Interviewer: What surface of the target does this binder cover?

Designer: The target is a bacterial GH16 domain-containing protein. The binder, a 93-residue miniprotein, covers its hydrophobic N-terminal helix, the following loop and the face of a neighboring sheet. All structures and binding effects here are computed, with nothing measured.

Interviewer: The target sequence is: MRAFYLLILFTWATSPVFAQHKPDTLFYESFDNPTLNRAKWNVEVTGVNAHTVNNEQQAYVDSTATLIFKNGLLDIKPIYQQGFTIKGGRKYDFISGRINTRQKFEFTYGTASARIKMAAGAGLWPAFWALGEGKWPDCGEIDMMENVGDSSWVSHALHGPGYFGNTPLAHRSFFPKGIDVTQWHIYSVNWTKDSLIFCVDGTVTYTVTREMVEKYGRWAYDNPKFIILNYALGGGYPQGVNKVQSPYPGLPQSTVDKIKAGKADYLVDWVLVTRD

The starting binder is: KELLFMDTEKGAKALLSLAKKDPEAAEEFAKKFGLEGLTLEDLDKVFADGFDAEKFFQLLQDKLRKSGNEDVALVFDFSSKTIIFVLSPKFFQ

The two are predicted to dock like this:
């Protein structure tokens, strides 16, 4: 089977259409294996190597219930688990997943891309982003994709010194009629020493230049970044955007019901980083 | 999943040449990669005012999107002007 695939691949690879020069592949995670590649990824565990931020309503766990590898996909799946207790006694009613490449794969400049399909629902907060080592926000943060439940858009953002939290360097990218976040899309950033260009399906959606950043603070995008994939639930940002207070901050009962029904999947097909 | 890389300008020239020289092979390529409906006129427009790599990528992406093909995904690398084809296992069946 693998040898047969390689023969077919080689046949097309020798076509004049595909001949030749290619960028360096710095990182490729295909999620084709039925388990997490721990040589590439760290798992964050709330109360062990992570803590709750943004008044988010989940605990992150290292579990095959929330980090599912099936059919060539990563599925980060939130679970309603009332009264889930971390070390130190804090309780959560939801568990979810967060993985990162810290100290296993970090890159400076290049194109980072992921193919993603997500559920819709206020307070579902899937993210594909990158973060530098050291003190936030000085370390620099690149948000290739965030959504907080409105299926018609995704957001891109930069956080760094002088432009963090409610950063002015953020943009909502709206899908055309008939298209939304519940379909497969490719989210990417083209990162150079002078700019960050965000794309959805290869269409430029938001361009940030060094000059634009330096109007607010220091350019924090010359240091290595590691990749993060996580599925947060509720918290302050969805609460503010969606005007939802109950039953949980940023997480309405309709979304709680979707999580209970097992219909709140965050699917990642692959992650790719290239650099010329 | 497997990767194929296309230099946009060289790939576009090769595809245009193939379409002129061997239309049946060009049709086979288009069908396999979910690019059905791609015409010589489409390709000529990409070269009209000098080659435009982003315009070429958007052309391919539009055809792939309309085809409904789920076996192929395209990534555009702005810096290298490269289109990356990500091929599912079903592509090889």
């Amino acid at each position: 089977m693998r040898a047969f695939y390689l023969l077919i691949l080689f046949t097309w690879a020798t076509s004049p259409v595909f001949a030749q020069h290619k960028p360096d592949t710095l990182f490729y995670e295909s999620f084709d294996n039925p388990t997490l590649n721990r040589a590439k990824w760290n798992v964050e565990v709330t109360g062990v190597n992570a803590h709750t931020v943004n008044n988010e309503q989940q605990a992150y766990v290292d579990s095959t219930a929330t980090l599912i590898f099936k059919n060539g996909l990563l599925d980060i799946k939130p679970i309603y688990q009332q009264g889930f207790t971390i070390k130190g006694g804090r309780k959560y009613d939801f568990i979810s997943g967060r993985i990162n490449t810290r100290q296993k794969f970090e890159f400076t400049y290049g194109t980072a891309s992921a193919r993603i399909k997500m559920a819709a629902g206020a307070g579902l907060w899937p993210a594909f982003w990158a973060l530098g080592e050291g003190k936030w926000p000085d370390c620099g943060e690149i948000d290739m994709m965030e959504n907080v439940g409105d299926s018609s858009w995704v957001s891109h953002a930069l956080h760094g010194p002088g432009y963090f939290g409610n950063t002015p360097l953020a943009h909502r990218s709206f899908f055309p009629k008939g298209i939304d976040v519940t379909q497969w899309h490719i989210y990417s950033v083209n990162w150079t020493k002078d700019s960050l260009i965000f794309c959805v399906d290869g269409t430029v959606t938001y361009t940030v230049t060094r000059e634009m950043v330096e109007k607010y603070g220091r350019w924090a995008y010359d240091n290595p970044k590691f990749i993060i994939l996580n599925y947060a639930l509720g918290g302050g940002y969805p609460q503010g955007v969606n005007k939802v207070q109950s039953p949980y901050p940023g997480l309405p009962q309709s979304t709680v019901d979707k999580i209970k029904a097992g219909k709140a999947d965050y699917l990642v097909d692959w992650v790719l980083v290239t650099r010329d | 999943k497997e990767l194929l890389f296309m230099d946009t300008e060289k790939g576009a020239k090769a595809l245009l040449s193939l379409a002129k020289k061997d239309p049946e092979a060009a049709e086979e390529f288009a069908k396999k990669f979910g690019l059905e409906g791609l015409t010589l006129e489409d390709l000529d427009k990409v070269f009209a005012d000098g080659f435009d790599a982003e315009k070429f990528f958007q052309l391919l992406q539009d055809k792939l999107r309309k085809s409904g093909n789920e076996d192929v995904a395209l990534v555009f690398d702005f810096s290298s002007k490269t289109i990356i084809f990500v091929l599912s296992p079903k592509f090889f069946q």

The first variant has Leu3Arg in the binder's first strand, with Val86Leu and Leu87Asn in its third. How does it fare?

Designer: It ranks worse than the parent sequence, meaning the best design so far. Arg3 keeps target Tyr28 and adds a hydrogen bond to Thr25, while Leu86 reaches beyond target Trp270 to Tyr28 and Leu272. However, Asn87 loses a marginal contact with target Leu9, and binder Lys1 and Glu2 lose contacts too, which may outweigh the gains.

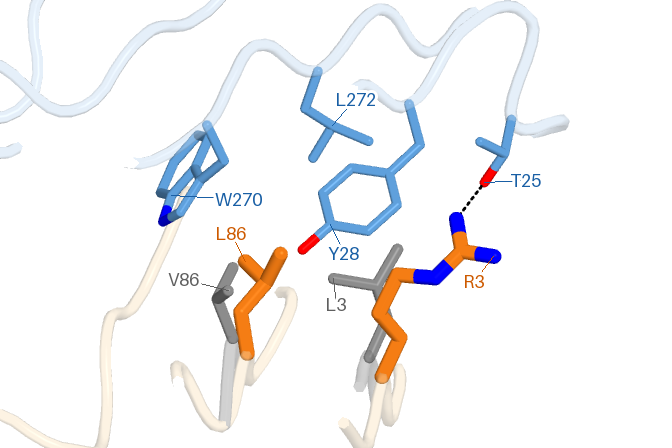
Leu3Arg and Val86Leu beside target Thr25, Tyr28, Trp270 and Leu272, with old side chains gray, new ones orange and target residues blue. The close-ups each come from a single predicted structure, whose polar contacts are dashed; only those that persist from model to model count as bonds in the text.

Interviewer: What about Phe5Asp in the first strand, Lys10Gln in the first helix and Val86Ile?

Designer: That variant is predicted to bind far worse, and it cannot be placed reliably. Binder Phe5 normally rests against target Lys22 and Pro23. Replacing that ring with a charge is a plausible cause, though the changes aren't separated.

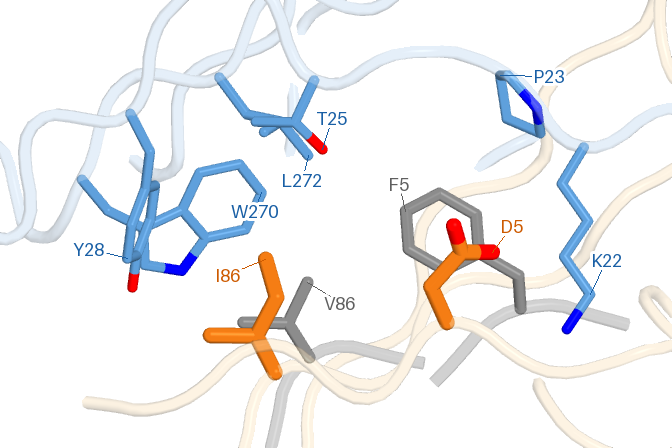
Phe5Asp and Val86Ile with target Lys22, Pro23, Tyr28 and Trp270.

Interviewer: And Val75Phe in the second strand, with Phe78Ile in the following loop?

Designer: The pair is computed to be favorable and is carried forward. Val75 touches target Ile186 and Trp270; the larger Phe75 also covers Thr111, Ser113 and Ser188. Ile78 keeps target Asn190 and Cys199 and trades Val204 for Ile197. Fuller coverage of the sheet may explain the gain, but the credit belongs to the pair.

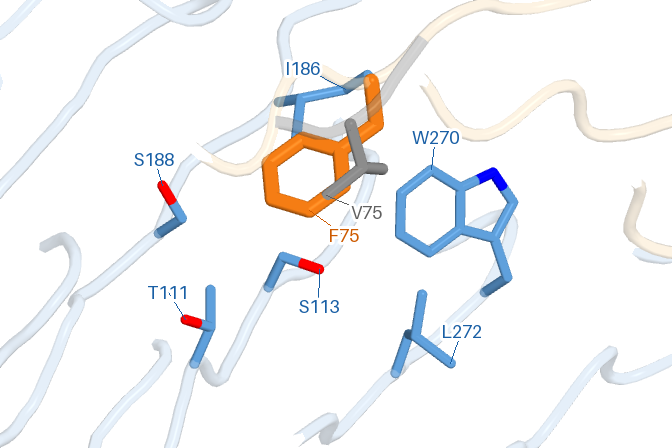
Val75Phe with target Thr111, Ser113, Ile186, Ser188 and Trp270.

Interviewer: How about Phe85Tyr in the third strand and Phe92Met in the tail?

Designer: This variant ranks worse. Either ring at 85 meets target Phe18. Met92, though, leaves Tyr5, Ile8 and Leu9 on the target helix for Trp12. That rearrangement or the new hydroxyl in a greasy patch could be responsible.

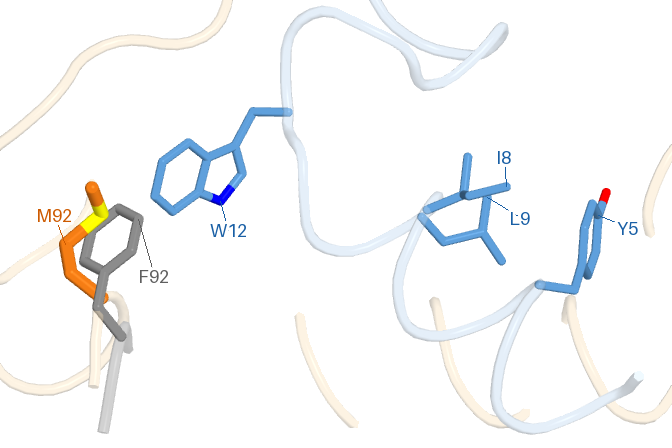
Phe92Met with target Tyr5, Ile8, Leu9 and Trp12.

Interviewer: What does the loop change Ser79Ala do alone?

Designer: It is predicted to bind better and joins the parent sequence. Serine donates or accepts a hydrogen bond with target Asn190, whereas alanine only grazes Thr111, Asn190 and Asp276. Binder Gln93 gains a hydrogen bond to target Tyr5, but the local contacts don't explain the improvement.

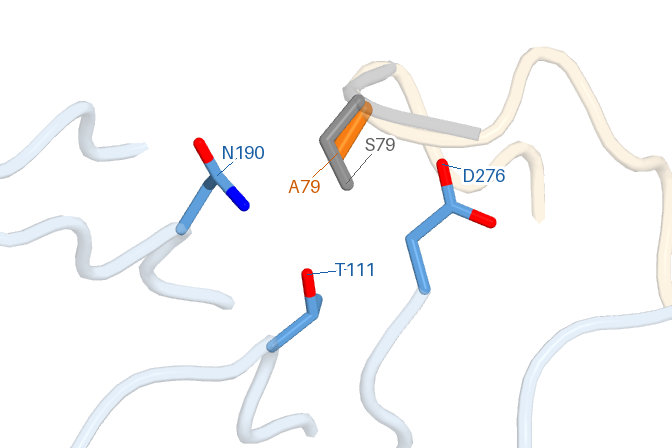
Ser79Ala with target Thr111, Asn190 and Asp276.

Interviewer: And next door, Ile78Pro?

Designer: It is computed to be strongly unfavorable. Proline keeps target Cys199 but exchanges Ile197 for Gly202. Binder Asp77 loses its hydrogen bond to target Thr274, and binder Ser80 and Ile84 lose contacts too. Proline's constrained backbone probably distorts the loop.

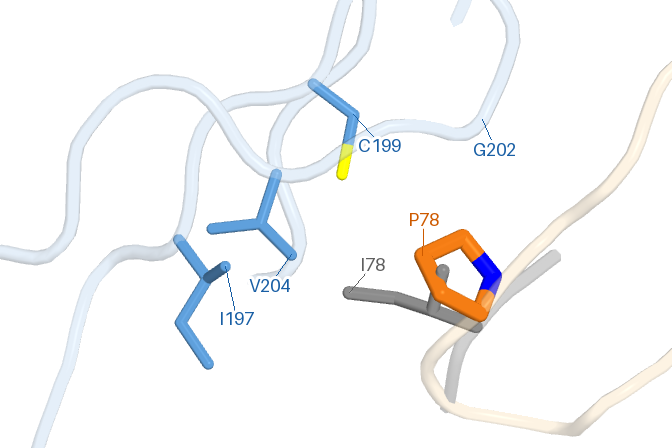
Ile78Pro with target Ile197, Cys199, Gly202 and Val204.

Interviewer: What happens with Leu3Lys, Asp77Asn and Val86Leu, one in each strand?

Designer: The variant ranks far worse, with no dependable binding arrangement. In the parent sequence, Leu3 meets target Tyr28, Asp77 meets target Thr111 and Thr274, and Val86 meets target Trp270. All are altered together, so the cause stays open.

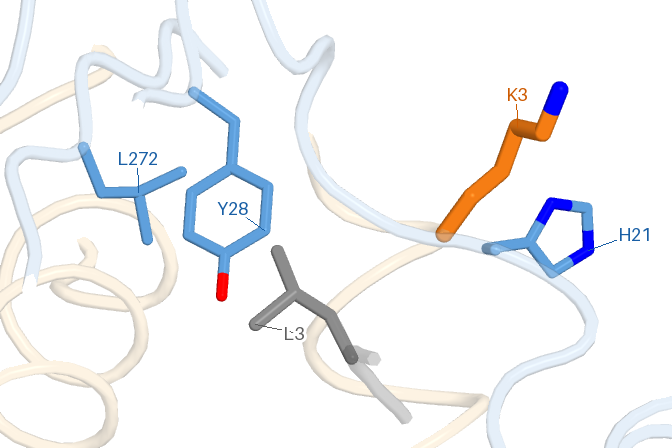
Leu3Lys, overlaid on the earlier design's pose, with target His21, Tyr28 and Leu272.

Interviewer: Take Leu35Phe in a loop, Gln61Asn in the fourth helix and Ala73Ser in the second strand.

Designer: These are predicted to bind better, and all three are kept. Ala73 only brushes target Arg115; Ser73 sits against it and hydrogen-bonds to target Trp270. Positions 35 and 61 have no stable target contact before or after. Elsewhere, target Asp201 gains a salt bridge from binder Arg65 and a hydrogen bond to its backbone from binder Gln58. These polar contacts may help, but no change is isolated.

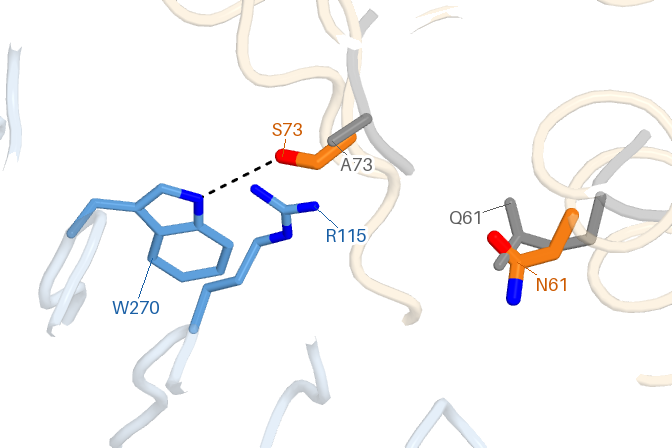
Ala73Ser and Gln61Asn with target Arg115 and Trp270.

Interviewer: What of Arg65Asn in the fourth helix, Val86Trp, and Pro89Trp in the tail?

Designer: Together they are computed to be highly unfavorable, leaving the binder's placement uncertain. They remove the arginine paired with target Asp201 and put bulky rings where compact residues meet target Trp270 and Tyr5. Crowding is one possible explanation.

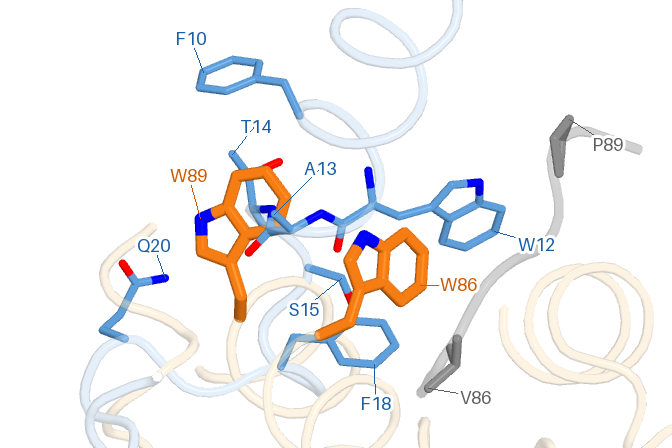
Pro89Trp and Val86Trp, overlaid on the earlier design's pose, with target Phe10, Trp12, Ala13 and Phe18.

Interviewer: And Phe33Val, in the second helix?

Designer: It ranks about the same, so the parent sequence stays. Phe33 lies against target Trp12 and Phe18, while valine makes no lasting contact. The binder shifts, and its Phe5 loses a backbone hydrogen bond to target Ala19. The contacts don't explain why this is tolerated.

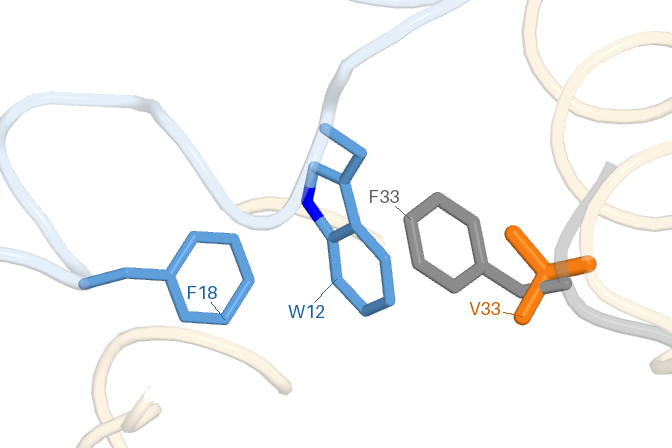
Phe33Val with target Trp12 and Phe18.

Interviewer: What about Phe92Met by itself?

Designer: Predicted binding is essentially unchanged, and it isn't kept. Methionine only skims target Ile8 and Leu9, where phenylalanine engages both and Tyr5. This casts suspicion on Phe85Tyr in the earlier pair, although the parent sequence now differs.

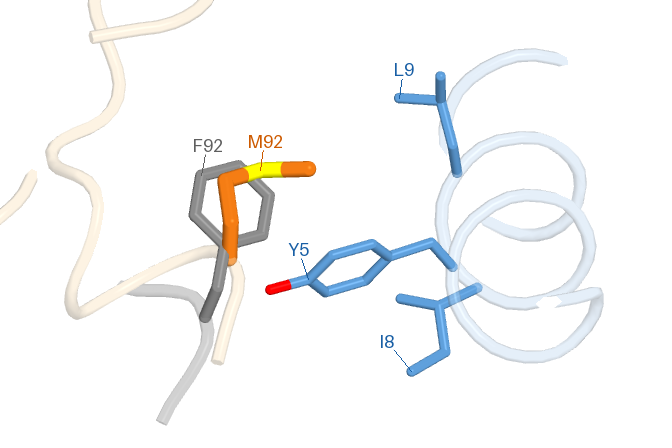
Phe92Met with target Tyr5, Ile8 and Leu9.

Interviewer: How do Arg65Gln, Ile78Arg and Pro89Asp fare?

Designer: They are computed to be roughly neutral and aren't adopted. The salt bridge to target Asp201 disappears. Arg78 leaves isoleucine's partners to touch target Val204 and hydrogen-bond to the Gly202 backbone. Asp89 keeps target Tyr5 but approaches the like charge of target Asp32. Gains and losses may cancel.

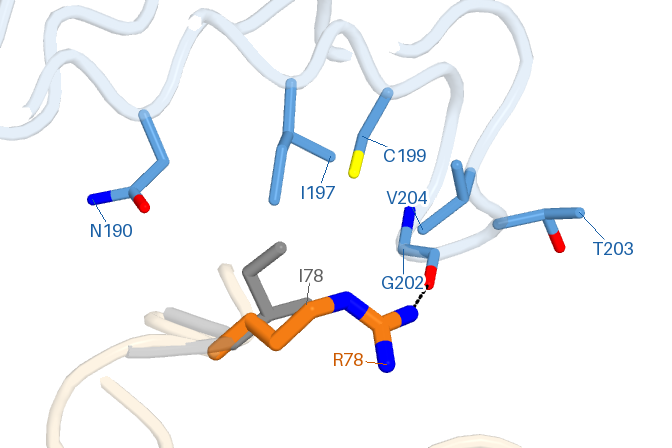
Ile78Arg with target Asn190, Ile197, Cys199, Gly202 and Val204.

Interviewer: And the binder's two ends, Lys1Arg and Gln93Arg?

Designer: That variant is predicted to bind much worse. Arg1 retains salt bridges to target Asp32 and Asp269, but loses lysine's contact with Trp270 and its hydrogen bond to the Asp269 backbone. Other contacts with target Leu9 and Trp12 also go. Neither residue at 93 holds the target, so I suspect guanidinium fits poorly at position 1.

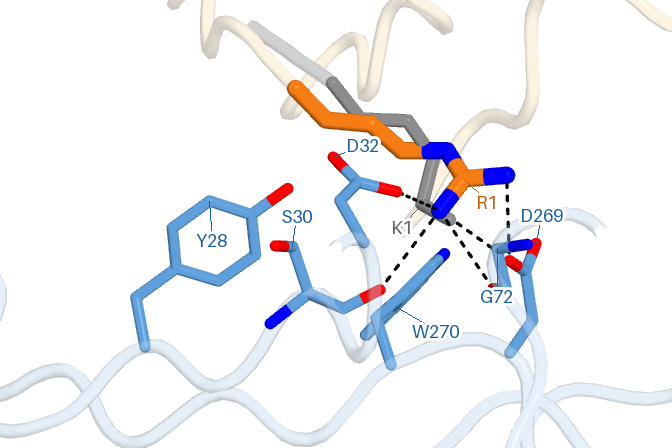
Lys1Arg with target Tyr28, Ser30, Asp32, Gly72, Asp269 and Trp270.

Interviewer: What about Leu74Phe in the second strand, with Ile78Ser and Ser80Ala in the loop?

Designer: The combination ranks worse. Either residue at 74 hardly reaches target Ile186, and Ala80 keeps target Pro23 while adding Asp276. Ser78 gives up target Asn190, Ile197 and Cys199 without replacement, which seems the likeliest cost.

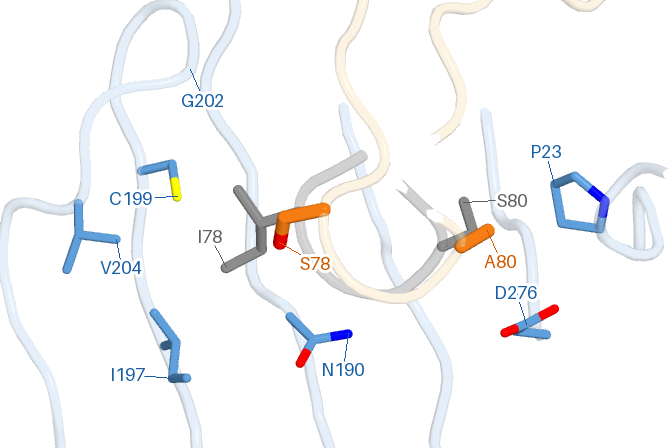
Ile78Ser and Ser80Ala with target Pro23, Asn190, Ile197, Cys199 and Asp276.

Interviewer: And Leu15Trp in the first helix, Phe57His in the fourth, and Ile78Phe?

Designer: They are computed to be unfavorable. Positions 57 and 78 keep their partners, while Trp15 loses a faint contact with target Val17. The binder shifts, and its first strand loses contacts with target Leu9 and Ala19. That loosening may matter, but its source is unclear.

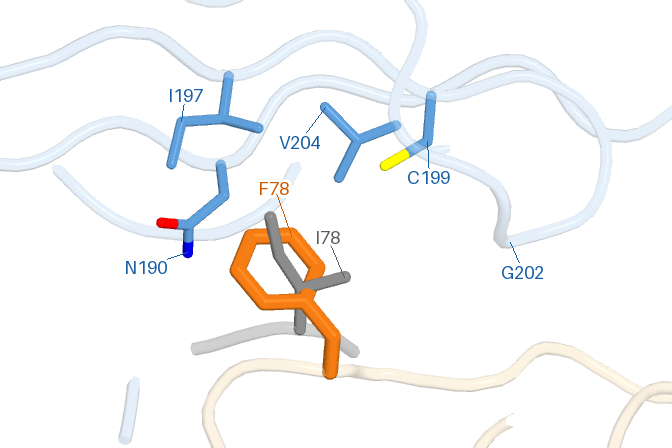
Ile78Phe with target Asn190, Ile197 and Cys199.

Interviewer: Which design is best overall?

Designer: The one carrying Leu35Phe, Gln61Asn, Ala73Ser, Val75Phe, Phe78Ile and Ser79Ala. It is predicted to bind far better than the start, with a confidently modelled interface.

Its sequence is: KELLFMDTEKGAKALLSLAKKDPEAAEEFAKKFGFEGLTLEDLDKVFADGFDAEKFFQLLNDKLRKSGNEDVSLFFDIASKTIIFVLSPKFFQ

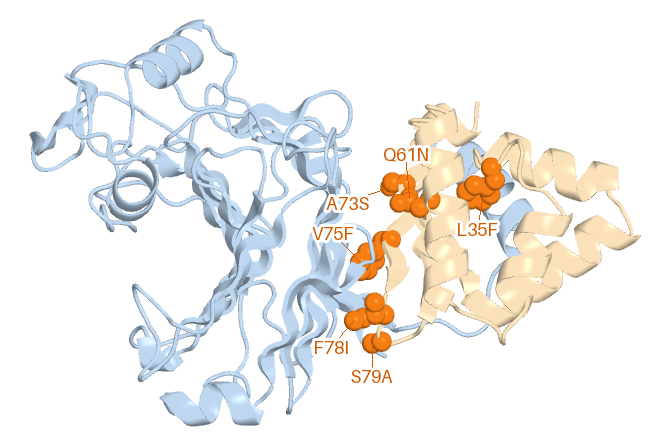
The final complex, with the target pale blue, the binder pale orange and side chains that differ from the start as orange spheres.

Interviewer: So what does this target want from a binder?

Designer: Against the target's sheet, the predictions favor an aromatic ring at binder position 75 paired with isoleucine at 78, alanine at 79, and possibly a small hydrogen-bonding residue at 73. Only the alanine's benefit is isolated. The favored design also keeps Lys1 between target Asp32 and Asp269, Asp77 bonded to target Thr274, and a compact Val86 against target Trp270. Hydrophobic binder residues 3 to 6, 29 and 85 cover the target's N-terminal stretch, while the rings at 33 and 92 each appear replaceable.

The predictions argue most clearly against proline at binder position 78. With less certainty, because the changes come in groups, they disfavor charges at 3 or 5, arginine at 1, serine at 78, tyrosine at 85 and larger side chains at 86.